# Notebook: a nanobody on a Paenibacillus GNAT-family acetyltransferase

## The surface under the binder

The target is an N-acetylglutamate synthase-like GNAT family acetyltransferase from Paenibacillus. The nanobody covers a surface built from an N-terminal loop, the strand that follows it, and a nearby helix. Greasy side chains lie among many acidic ones. No assay backs these notes: the structures are computed, and so is every judgment about binding.

Target sequence: MKDFQVELWLREARMEDSVLVTKLIRESFQAQAQQLGLTEAEYPHYVAFEREKDSRERIIDTTVVVLYHLSNVPIGTIGYYAEGNNGIIERLAILPAYRGRSYGKELLQSAENDLFAVHDCQTVSISIAACFEKLQRYYESMKYVAIEKKKYPSLPFEVLHMQKTLDSWRRFYE

Starting nanobody: QVQLQESGGGLVQPGGSLRLSCAASGTKSNLFTMGWYRQAPGKERELVASITISDRTKYAESVEGRFTISRDNVKNTLYLQMNSLKPEDTAMYYCRDFFRDSWGQGTQVTVSS

Modelled complex:
């Protein structure tokens, strides 16, 4: 009898995972930074340029999860927290070599399930660069609805805010 | 805070079928990536089947085509449908929640002619 490995599994990040989380985020968002024309020198706080200190703070202050492929290969991460009745999902990251296989759905659904079912959120929100039409369509396929586009003084691009409701989440899992 | 309880084991003849259940309870009982393991006497515990949050499934070669893992997210219950059972399937069967690293206490399956 041959053993097999679990295709995908996930674990909450701990402080000792901060370097790994930083690496996953930086590698996963590098292409977006290039498409937006951003450099770390000009925009050191953009998500693609996350420092280990930032990852440590998020692990302490919010929930950060790491996704593993074929036993022990880390391939992605997500962060999330609740603010009252609204869940915030951020930094959904999948390494480039593992994209196009719906692996991001595993991370997104784990965060949604925790926020809606455990934290009793009524809504869950995400935000993306508005120019990323494929990413918008991805979130729309996951039943997120565009709410507003907003220009922030600190960013050289419009941000699209999107939201998913409790009712939409329930209907998907009924 | 999750508690896992297996049920549905028993004695069955070769070629028979059983359906195992693993009920999750507690204040955080929603299902994550789950698996079924088994341990035969004198052997190490082995992963038999797994199912991810997005319903991706995998099976050990020895059970593929005969066993089906599934779940009900409303009832927070994991299932293992076991068909065409063989004496080699005799083992204690355990469910596992990979996210919380939690185990059930097991249910015995015995396949004997």
């Amino acid at each position: 009898m041959k053993d097999f490995q679990v295709e995908l599994w996930l674990r909450e990040a701990r402080m000792e995972d901060s370097v790994l989380v930083t690496k996953l985020i930086r590698e996963s968002f590098q292409a977006q930074a290039q498409q937006l024309g951003l450099t770390e020198a000009e925009y050191p706080h953009y998500v693609a340029f996350e420092r280990e200190k930032d990852s440590r703070e998020r692990i302490i202050d919010t929930t950060v999860v790491v996704l593993y492929h074929l036993s022990n290969v880390p391939i992605g991460t997500i962060g999330y927290y609740a603010e009252g009745n609204n869940g915030i999902i951020e930094r959904l990251a999948i390494l480039p070599a593992y994209r196009g296989r719906s692996y991001g759905k595993e991370l997104l659904q784990s965060a949604e399930n925790d926020l809606f079912a455990v934290h009793d959120c009524q809504t869950v929100s995400i935000s993306i660069a508005a120019c990323f039409e494929k990413l918008q369509r991805y979130y729309e396929s996951m039943k997120y609805v565009a709410i507003e586009k907003k220009k922030y003084p600190s960013l050289p691009f419009e941000v699209l805010h999107m939201q998913k409701t409790l009712d939409s989440w329930r209907r998907f899992y009924e | 805070q999750v508690q896992l309880q297996e049920s549905g084991g028993g004695l069955v003849q070769p070629g028979g079928s059983l359906r195992l259940s693993c009920a999750a309870s507690g204040t955080k009982s929603n299902l994550f990536t789950m698996g079924w393991y088994r341990q035969a006497p004198g052997k190490e515990r082995e992963l038999v089947a797994s199912i991810t949050i997005s319903d991706r499934t995998k099976y050990a070669e020895s059970v593929e085509g005969r066993f089906t893992i599934s779940r009900d997210n409303v009832k927070n219950t994991l299932y293992l449908q076991m068909n065409s059972l063989k004496p080699e399937d005799t083992a204690m069967y355990y469910c596992r929640d990979f996210f919380r690293d939690s185990w059930g206490q097991g249910t015995q399956v015995t396949v004997s002619s």

Residues are numbered sequentially along each chain, not by an antibody scheme.

On the target, the loop supplies D3 to E7, the strand L8 to E12, and the helix K105, E106, Q109, S110, N113, D114 and V118. In the starting model, the binder's CDR2 lies over the loop and helix: I53 packs on E106, Q109 and S110, while R56 forms a salt bridge with E7. F99 in CDR3 covers L10, R11, E12 and V65. CDR1 reaches the helix through K28 and F32.

## The loop and the strand edge

Round 1 combines K58N in CDR2 with F99Y in CDR3. The pair is more likely to bind than the starting design, by the model, and becomes the best design so far. K58 packs on the target's F4 and E7, and its side chain hydrogen-bonds to the backbone of Q5; N58 keeps only F4. Y99 still packs on L10 and R11 but no longer on E12 or V65. The contacts shrink overall, so they don't explain the gain.

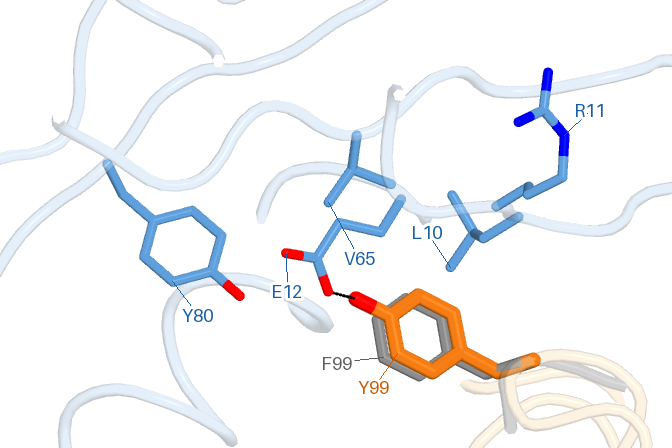
F99Y, with the old side chain in gray, the new one in orange, and the target's L10, R11, E12, V65 and Y80 in blue. Here and below, any dashes link polar atoms that lie close in one sampled model; the text counts only contacts that most of the models share.

Round 2 tries I53S, Y99F and R100S together. The model finds this version less likely to bind, and the best design so far stands. The backbone at 53 still hydrogen-bonds to E106 and now also to Y173, but S53 packs only on S110, losing E106 and Q109. F99 regains E12 and V65, and position 100 has no lasting contact before or after. The smaller serine may cover too little of the helix, though the three mutations can't be separated.

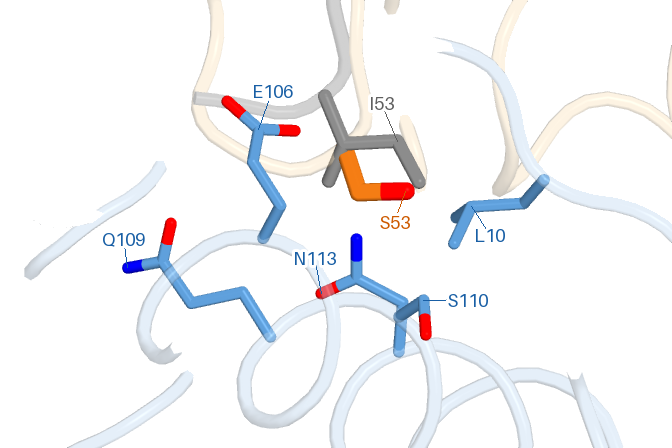
I53S beside the target's L10, E106, Q109, S110 and N113.

## CDR1 and CDR2 along the helix

Round 3 places larger aromatics at three positions: N30Y, T33Y and Y59W. The result is less likely to bind, by the model, and is set aside. In the best design so far, N30 lies lightly against N113, D114, V118 and Y173, T33 touches V6, L8, W9 and E106 just as loosely, and Y59 grazes F4. The new complex is too uncertain to read contacts from. Added bulk may be hard to fit here, but no single mutation can be blamed.

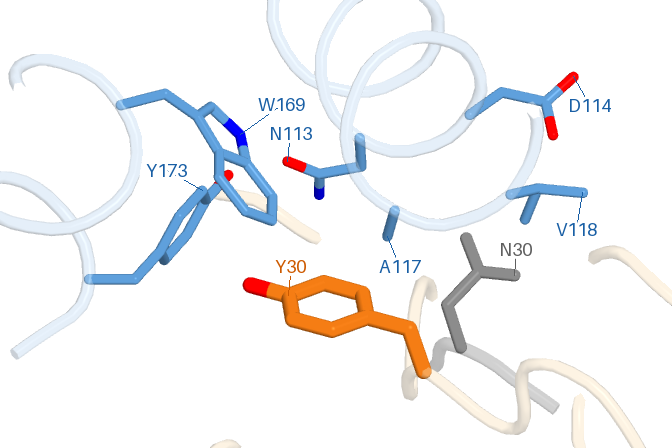
N30Y beside the target's N113, D114, A117, V118, W169 and Y173.

Round 4 joins K28I to T52H. Predicted binding becomes less likely, so neither mutation is kept. K28 packs on V118, and T52 both packs on and hydrogen-bonds to E106. No reliable placement emerges for the replacements. Histidine is bulkier than threonine and may disturb the fit against E106; isoleucine's share in the loss is unknown.

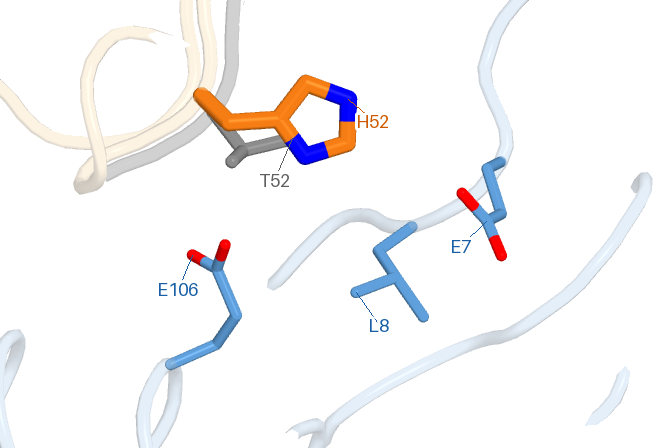
T52H beside the target's E7, L8 and E106.

Round 5 pairs T52N with S54A. This design is much less likely to bind, by the model, and the best design so far is unchanged. Both original residues serve E106: T52 by a hydrogen bond and packing, S54 by hydrogen bonds from side chain and backbone, with further packing on K105. The new contacts can't be read with confidence. Alanine has no hydroxyl to offer E106, which may contribute, but asparagine arrives at the same time.

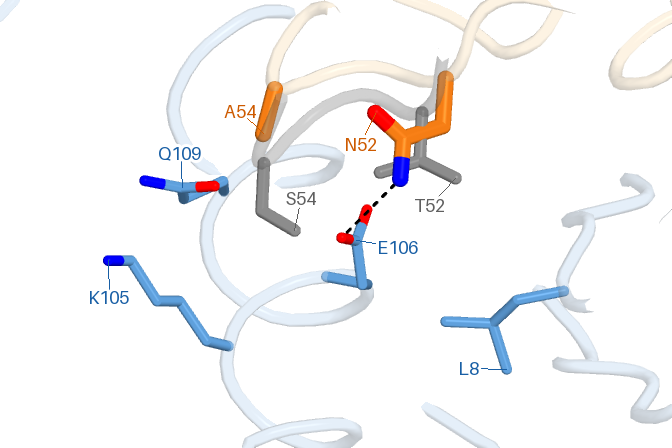
S54A and T52N beside the target's L8, K105, E106 and Q109.

Round 6 brings L31V, S54G and N58E. Again the design is less likely to bind, by the model, and is dropped. L31 only brushes Y173, S54 holds E106 and packs on K105, and N58 packs on F4. The modelled complex is too unsure to show what replaces these contacts. A glutamate at 58 would put negative charge near the target's E7, a plausible cost, but the loss of the serine side chain at 54 could matter too.

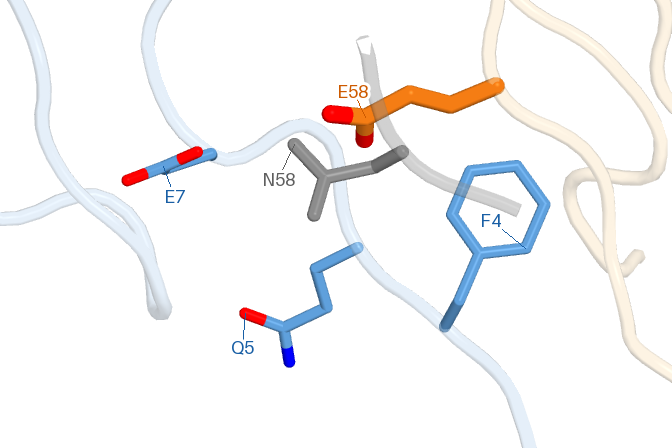
N58E beside the target's F4, Q5 and E7.

## The patch around L10 and S110

Round 7 changes T33S, I53P and R56N. The combination is more likely to bind, by the model, and becomes the best design so far. S33's side chain hydrogen-bonds to the backbone of L10 and packs on it, where T33 had only loose contacts. P53 gives up the backbone bond to E106 but packs on L10, Q109 and S110. N56 loses the salt bridge with E7 and touches L8 and E106 only lightly. F32 now packs on N113 and D114. The new contacts at L10 may outweigh the lost charge pair, but the three mutations share the credit.

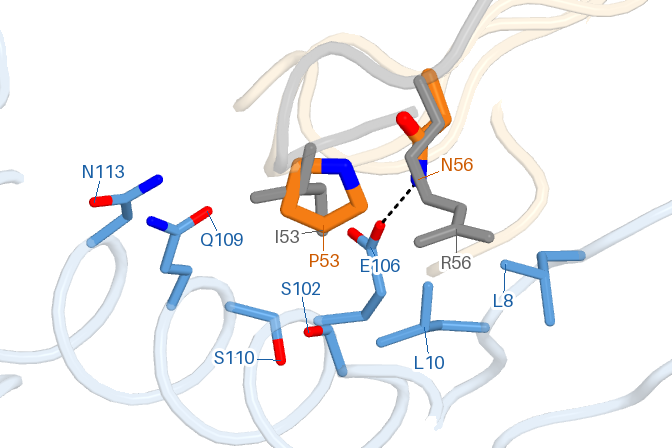
I53P and R56N beside the target's L8, L10, S102, E106, Q109, S110 and N113.

Round 8 tests S33G with P53E. Binding is predicted to be much less likely, and the previous design stays. G33 has no lasting contact with the target, and E53 only skims E106, S110, N113 and Y173. The neighboring S54 also loses its backbone bond to E106. Glycine has no side chain to reach L10, and glutamate brings negative charge close to E106; either could hurt.

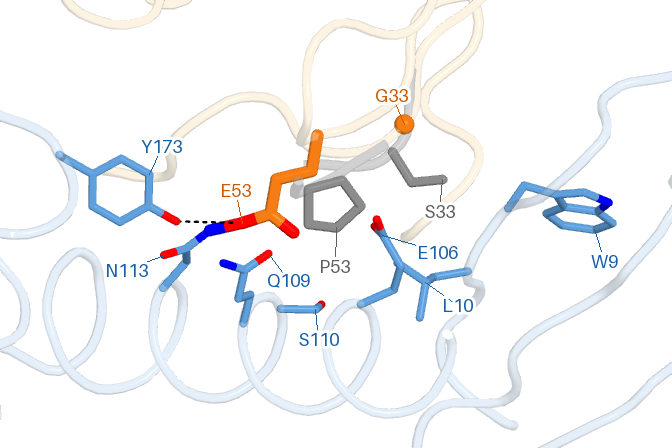
P53E and S33G beside the target's W9, L10, E106, Q109, S110, N113 and Y173.

Round 9 is a single mutation, P53A. It makes binding much less likely, by the model, so P53 remains. That proline packs on L10, Q109 and S110; the model gives no trustworthy position for alanine. With nothing else changed, the loss belongs to this swap, perhaps because alanine's smaller side chain covers less of the patch.

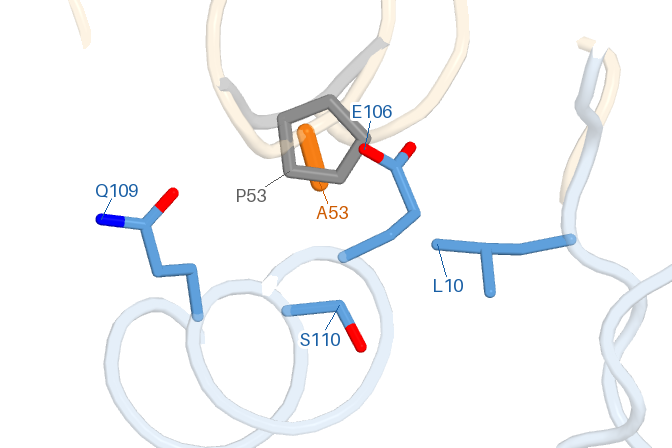
P53A beside the target's L10, E106, Q109 and S110.

Round 10 sets S33V, S50I and P53I side by side. The outcome is a design much less likely to bind, by the model, and none of the three is carried forward. S33 bonds to the backbone of L10, S50 lightly touches V6, and P53 covers L10, Q109 and S110. The replacement contacts remain unresolved. Valine can't make serine's side-chain hydrogen bond, one possible reason among three mutations.

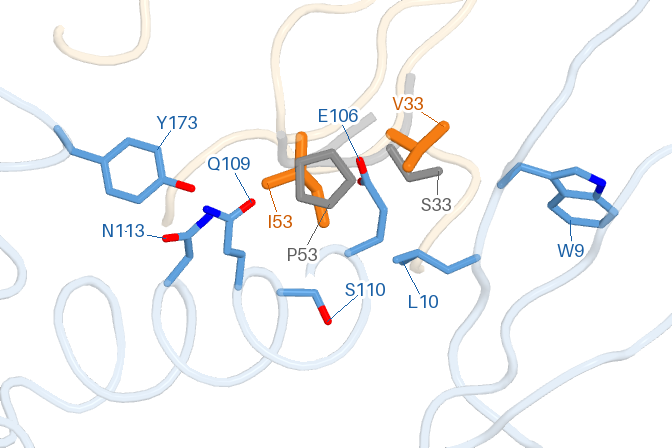
P53I and S33V beside the target's W9, L10, E106, Q109, S110, N113 and Y173.

## The acids E12 and D114, and the neighboring loops

Round 11 changes only R100P in CDR3. The model rates it much less likely to bind, and R100 stays. In the best design so far, R100 forms salt bridges with the target's E12 and D114; P100 has no lasting contact. The whole binder shifts: F32 leaves N113 and D114 for L10, and S33's side chain bonds to the backbone of L8 instead of L10. Losing a positive charge between two acids is a likely cause.

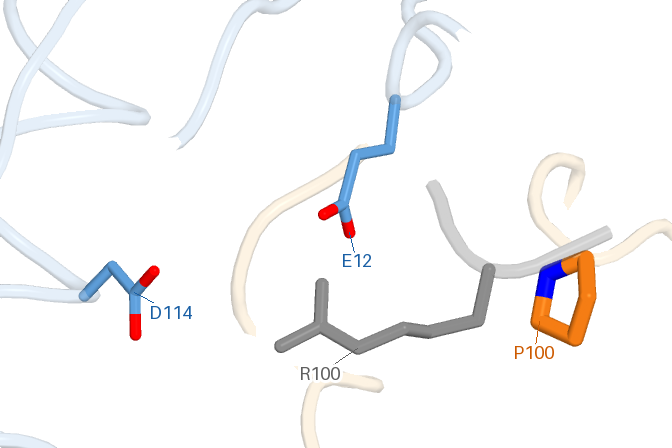
R100P beside the target's E12 and D114.

Round 12 returns to CDR1 and CDR2 with N30L and P53F. Together they are much less likely to bind, by the model, and are not kept. N30 rests lightly near D114 and V118, while P53 packs on L10, Q109 and S110. The prediction is too vague to place either new side chain. Phenylalanine is much larger than proline and may not fit the same patch, but N30L may also contribute.

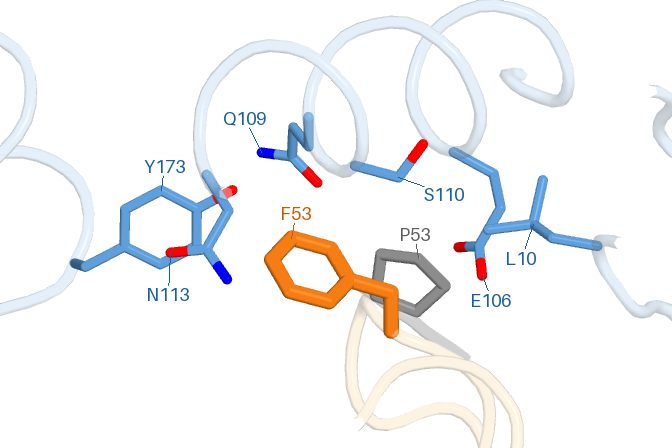
P53F beside the target's L10, E106, Q109, S110, N113 and Y173.

Round 13 keeps P53 and combines S33V with S50L. This too is much less likely to bind, by the model, leaving the best design so far in place. S33 bonds to the backbone of L10 and packs there; S50 sits loosely by V6. The new arrangement can't be read. Valine again lacks the hydroxyl needed for S33's bond, though the larger leucine at 50 may share the blame.

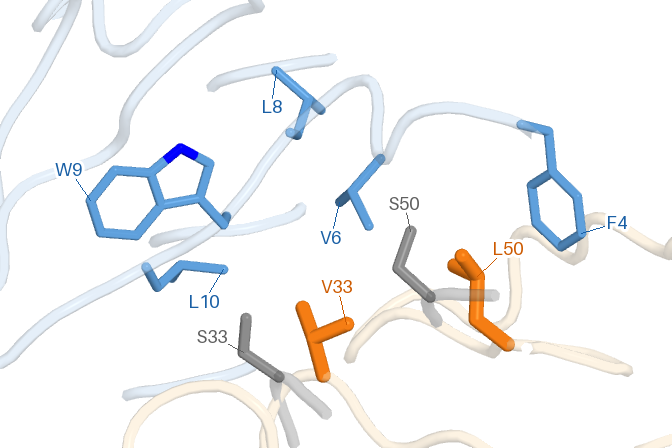
S33V and S50L beside the target's F4, V6, L8, W9 and L10.

## The helix face at S110, N113 and D114

Round 14 makes one mutation, F32Q in CDR1. It is much more likely to bind, by the model, and becomes the best design so far. F32 packs on N113 and D114. Q32 hydrogen-bonds to both, and its side chain also bonds to the backbone of S110 and packs there. Around it, K28 gains a salt bridge with E12, N30 a hydrogen bond to D114, and Y99 one to S110. A polar amide probably suits this polar stretch of helix better than a greasy ring.

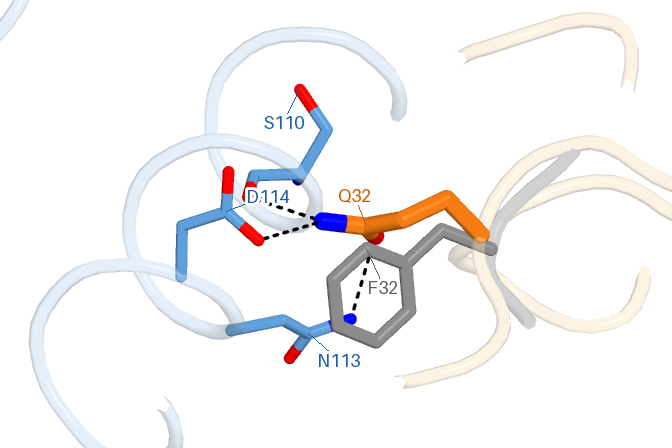
F32Q beside the target's S110, N113 and D114.

Round 15 replaces that glutamine: Q32V. The change makes binding less likely, by the model, and Q32 is retained. V32 packs on N113 but loses the hydrogen bonds to S110, N113 and D114. K28 moves from E12 to D120 and V118, and S54 no longer packs on K105. Valine's lack of polar groups is the simplest explanation.

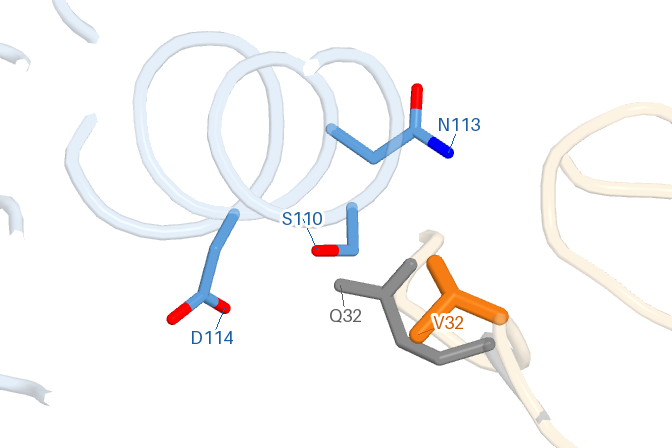
Q32V beside the target's S110, N113 and D114.

Round 16 combines Q32F, N56W and F98I. It is much less likely to bind, by the model, and changes nothing in the best design so far. F32 packs on D114 without glutamine's hydrogen bonds. W56 makes only light contact with E7 and L8, and I98 merely touches W9 and L10 where F98 packs on V6 and W9. K28 and N30 lose their links to E12 and D114. The loss of polar bonding at 32 fits the result, but the other two mutations may add to it.

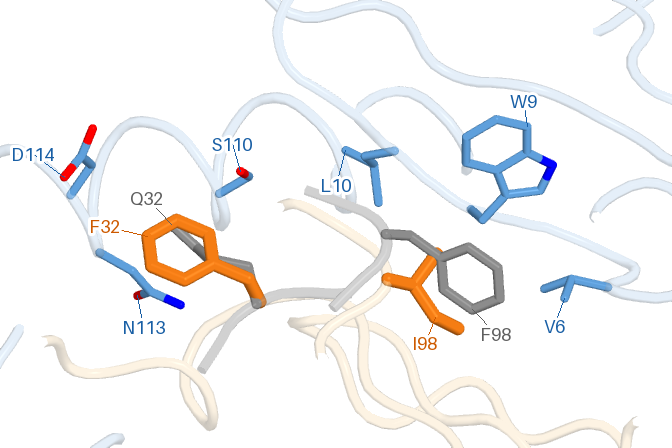
Q32F and F98I beside the target's V6, W9, L10, S110, N113 and D114.

Round 17 pairs S33T with Y99F. The design is much less likely to bind, by the model, so S33 and Y99 stay. T33 packs on W9 and loses the side-chain bond to the backbone of L10. Y99 hydrogen-bonds to Y80 and S110 and pairs backbone to backbone with L10 and E12; F99 keeps the packing on L10, E12 and V65 but pairs only with E12. Phenylalanine lacks tyrosine's hydroxyl, a probable part of the cost, though the threonine isn't tested separately.

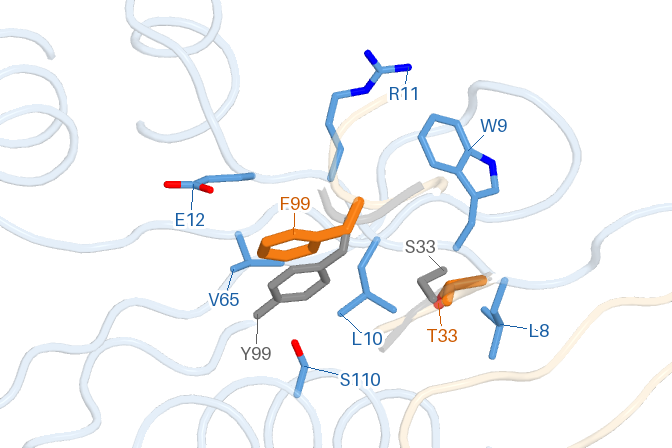
Y99F and S33T beside the target's L8, W9, L10, R11, E12, V65 and S110.

The best design overall is the one from round 14. It carries F32Q, T33S, I53P, R56N, K58N and F99Y, and is much more likely to bind than the starting nanobody, by the model.

Best design: QVQLQESGGGLVQPGGSLRLSCAASGTKSNLQSMGWYRQAPGKERELVASITPSDNTNYAESVEGRFTISRDNVKNTLYLQMNSLKPEDTAMYYCRDFYRDSWGQGTQVTVSS

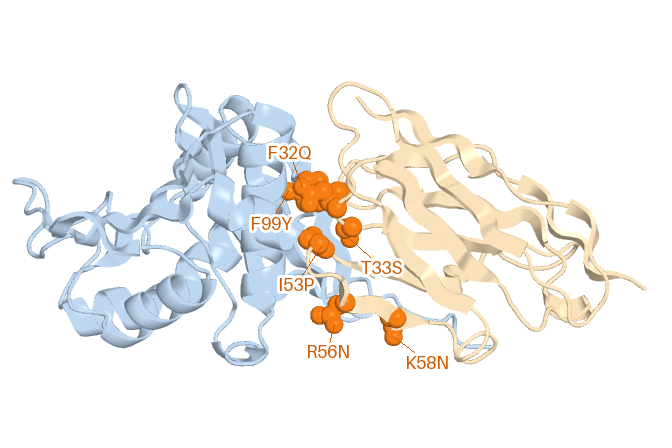
The whole complex, target in pale blue and binder in pale orange, with the side chains that differ from the start as orange spheres.

## What this target wants from a binder

The predictions favor polar side chains where the helix is polar. Position 32 is the clearest case: glutamine reaches S110, N113 and D114, and both phenylalanine and valine do worse there. Position 100 favors a positive charge between E12 and D114; proline alone costs a lot.

Position 53 favors proline over L10, Q109 and S110. Alanine fails by itself, while glutamate, isoleucine and phenylalanine fail only in combinations, so their separate costs are unknown. Position 33 seems to want a small hydroxyl side chain, serine, bonding to the backbone of L10. Glycine, valine and threonine all lose there, always with company.

Tyrosine at 99 joins packing on the strand to polar bonds, and phenylalanine loses in both combinations that restore it. T52 and S54 are worth keeping for E106, although their replacements were never tested alone. Asparagine serves at 58 and 56, and the lost R56 salt bridge with E7 proves dispensable in the modelled combination that removes it.

Things to avoid, as far as the predictions go, are added negative charge near E7 or E106, greasy side chains at 32, and the loss of R100. Extra bulk at 30, 33 or 50 also looks risky, but those tests all mix several mutations.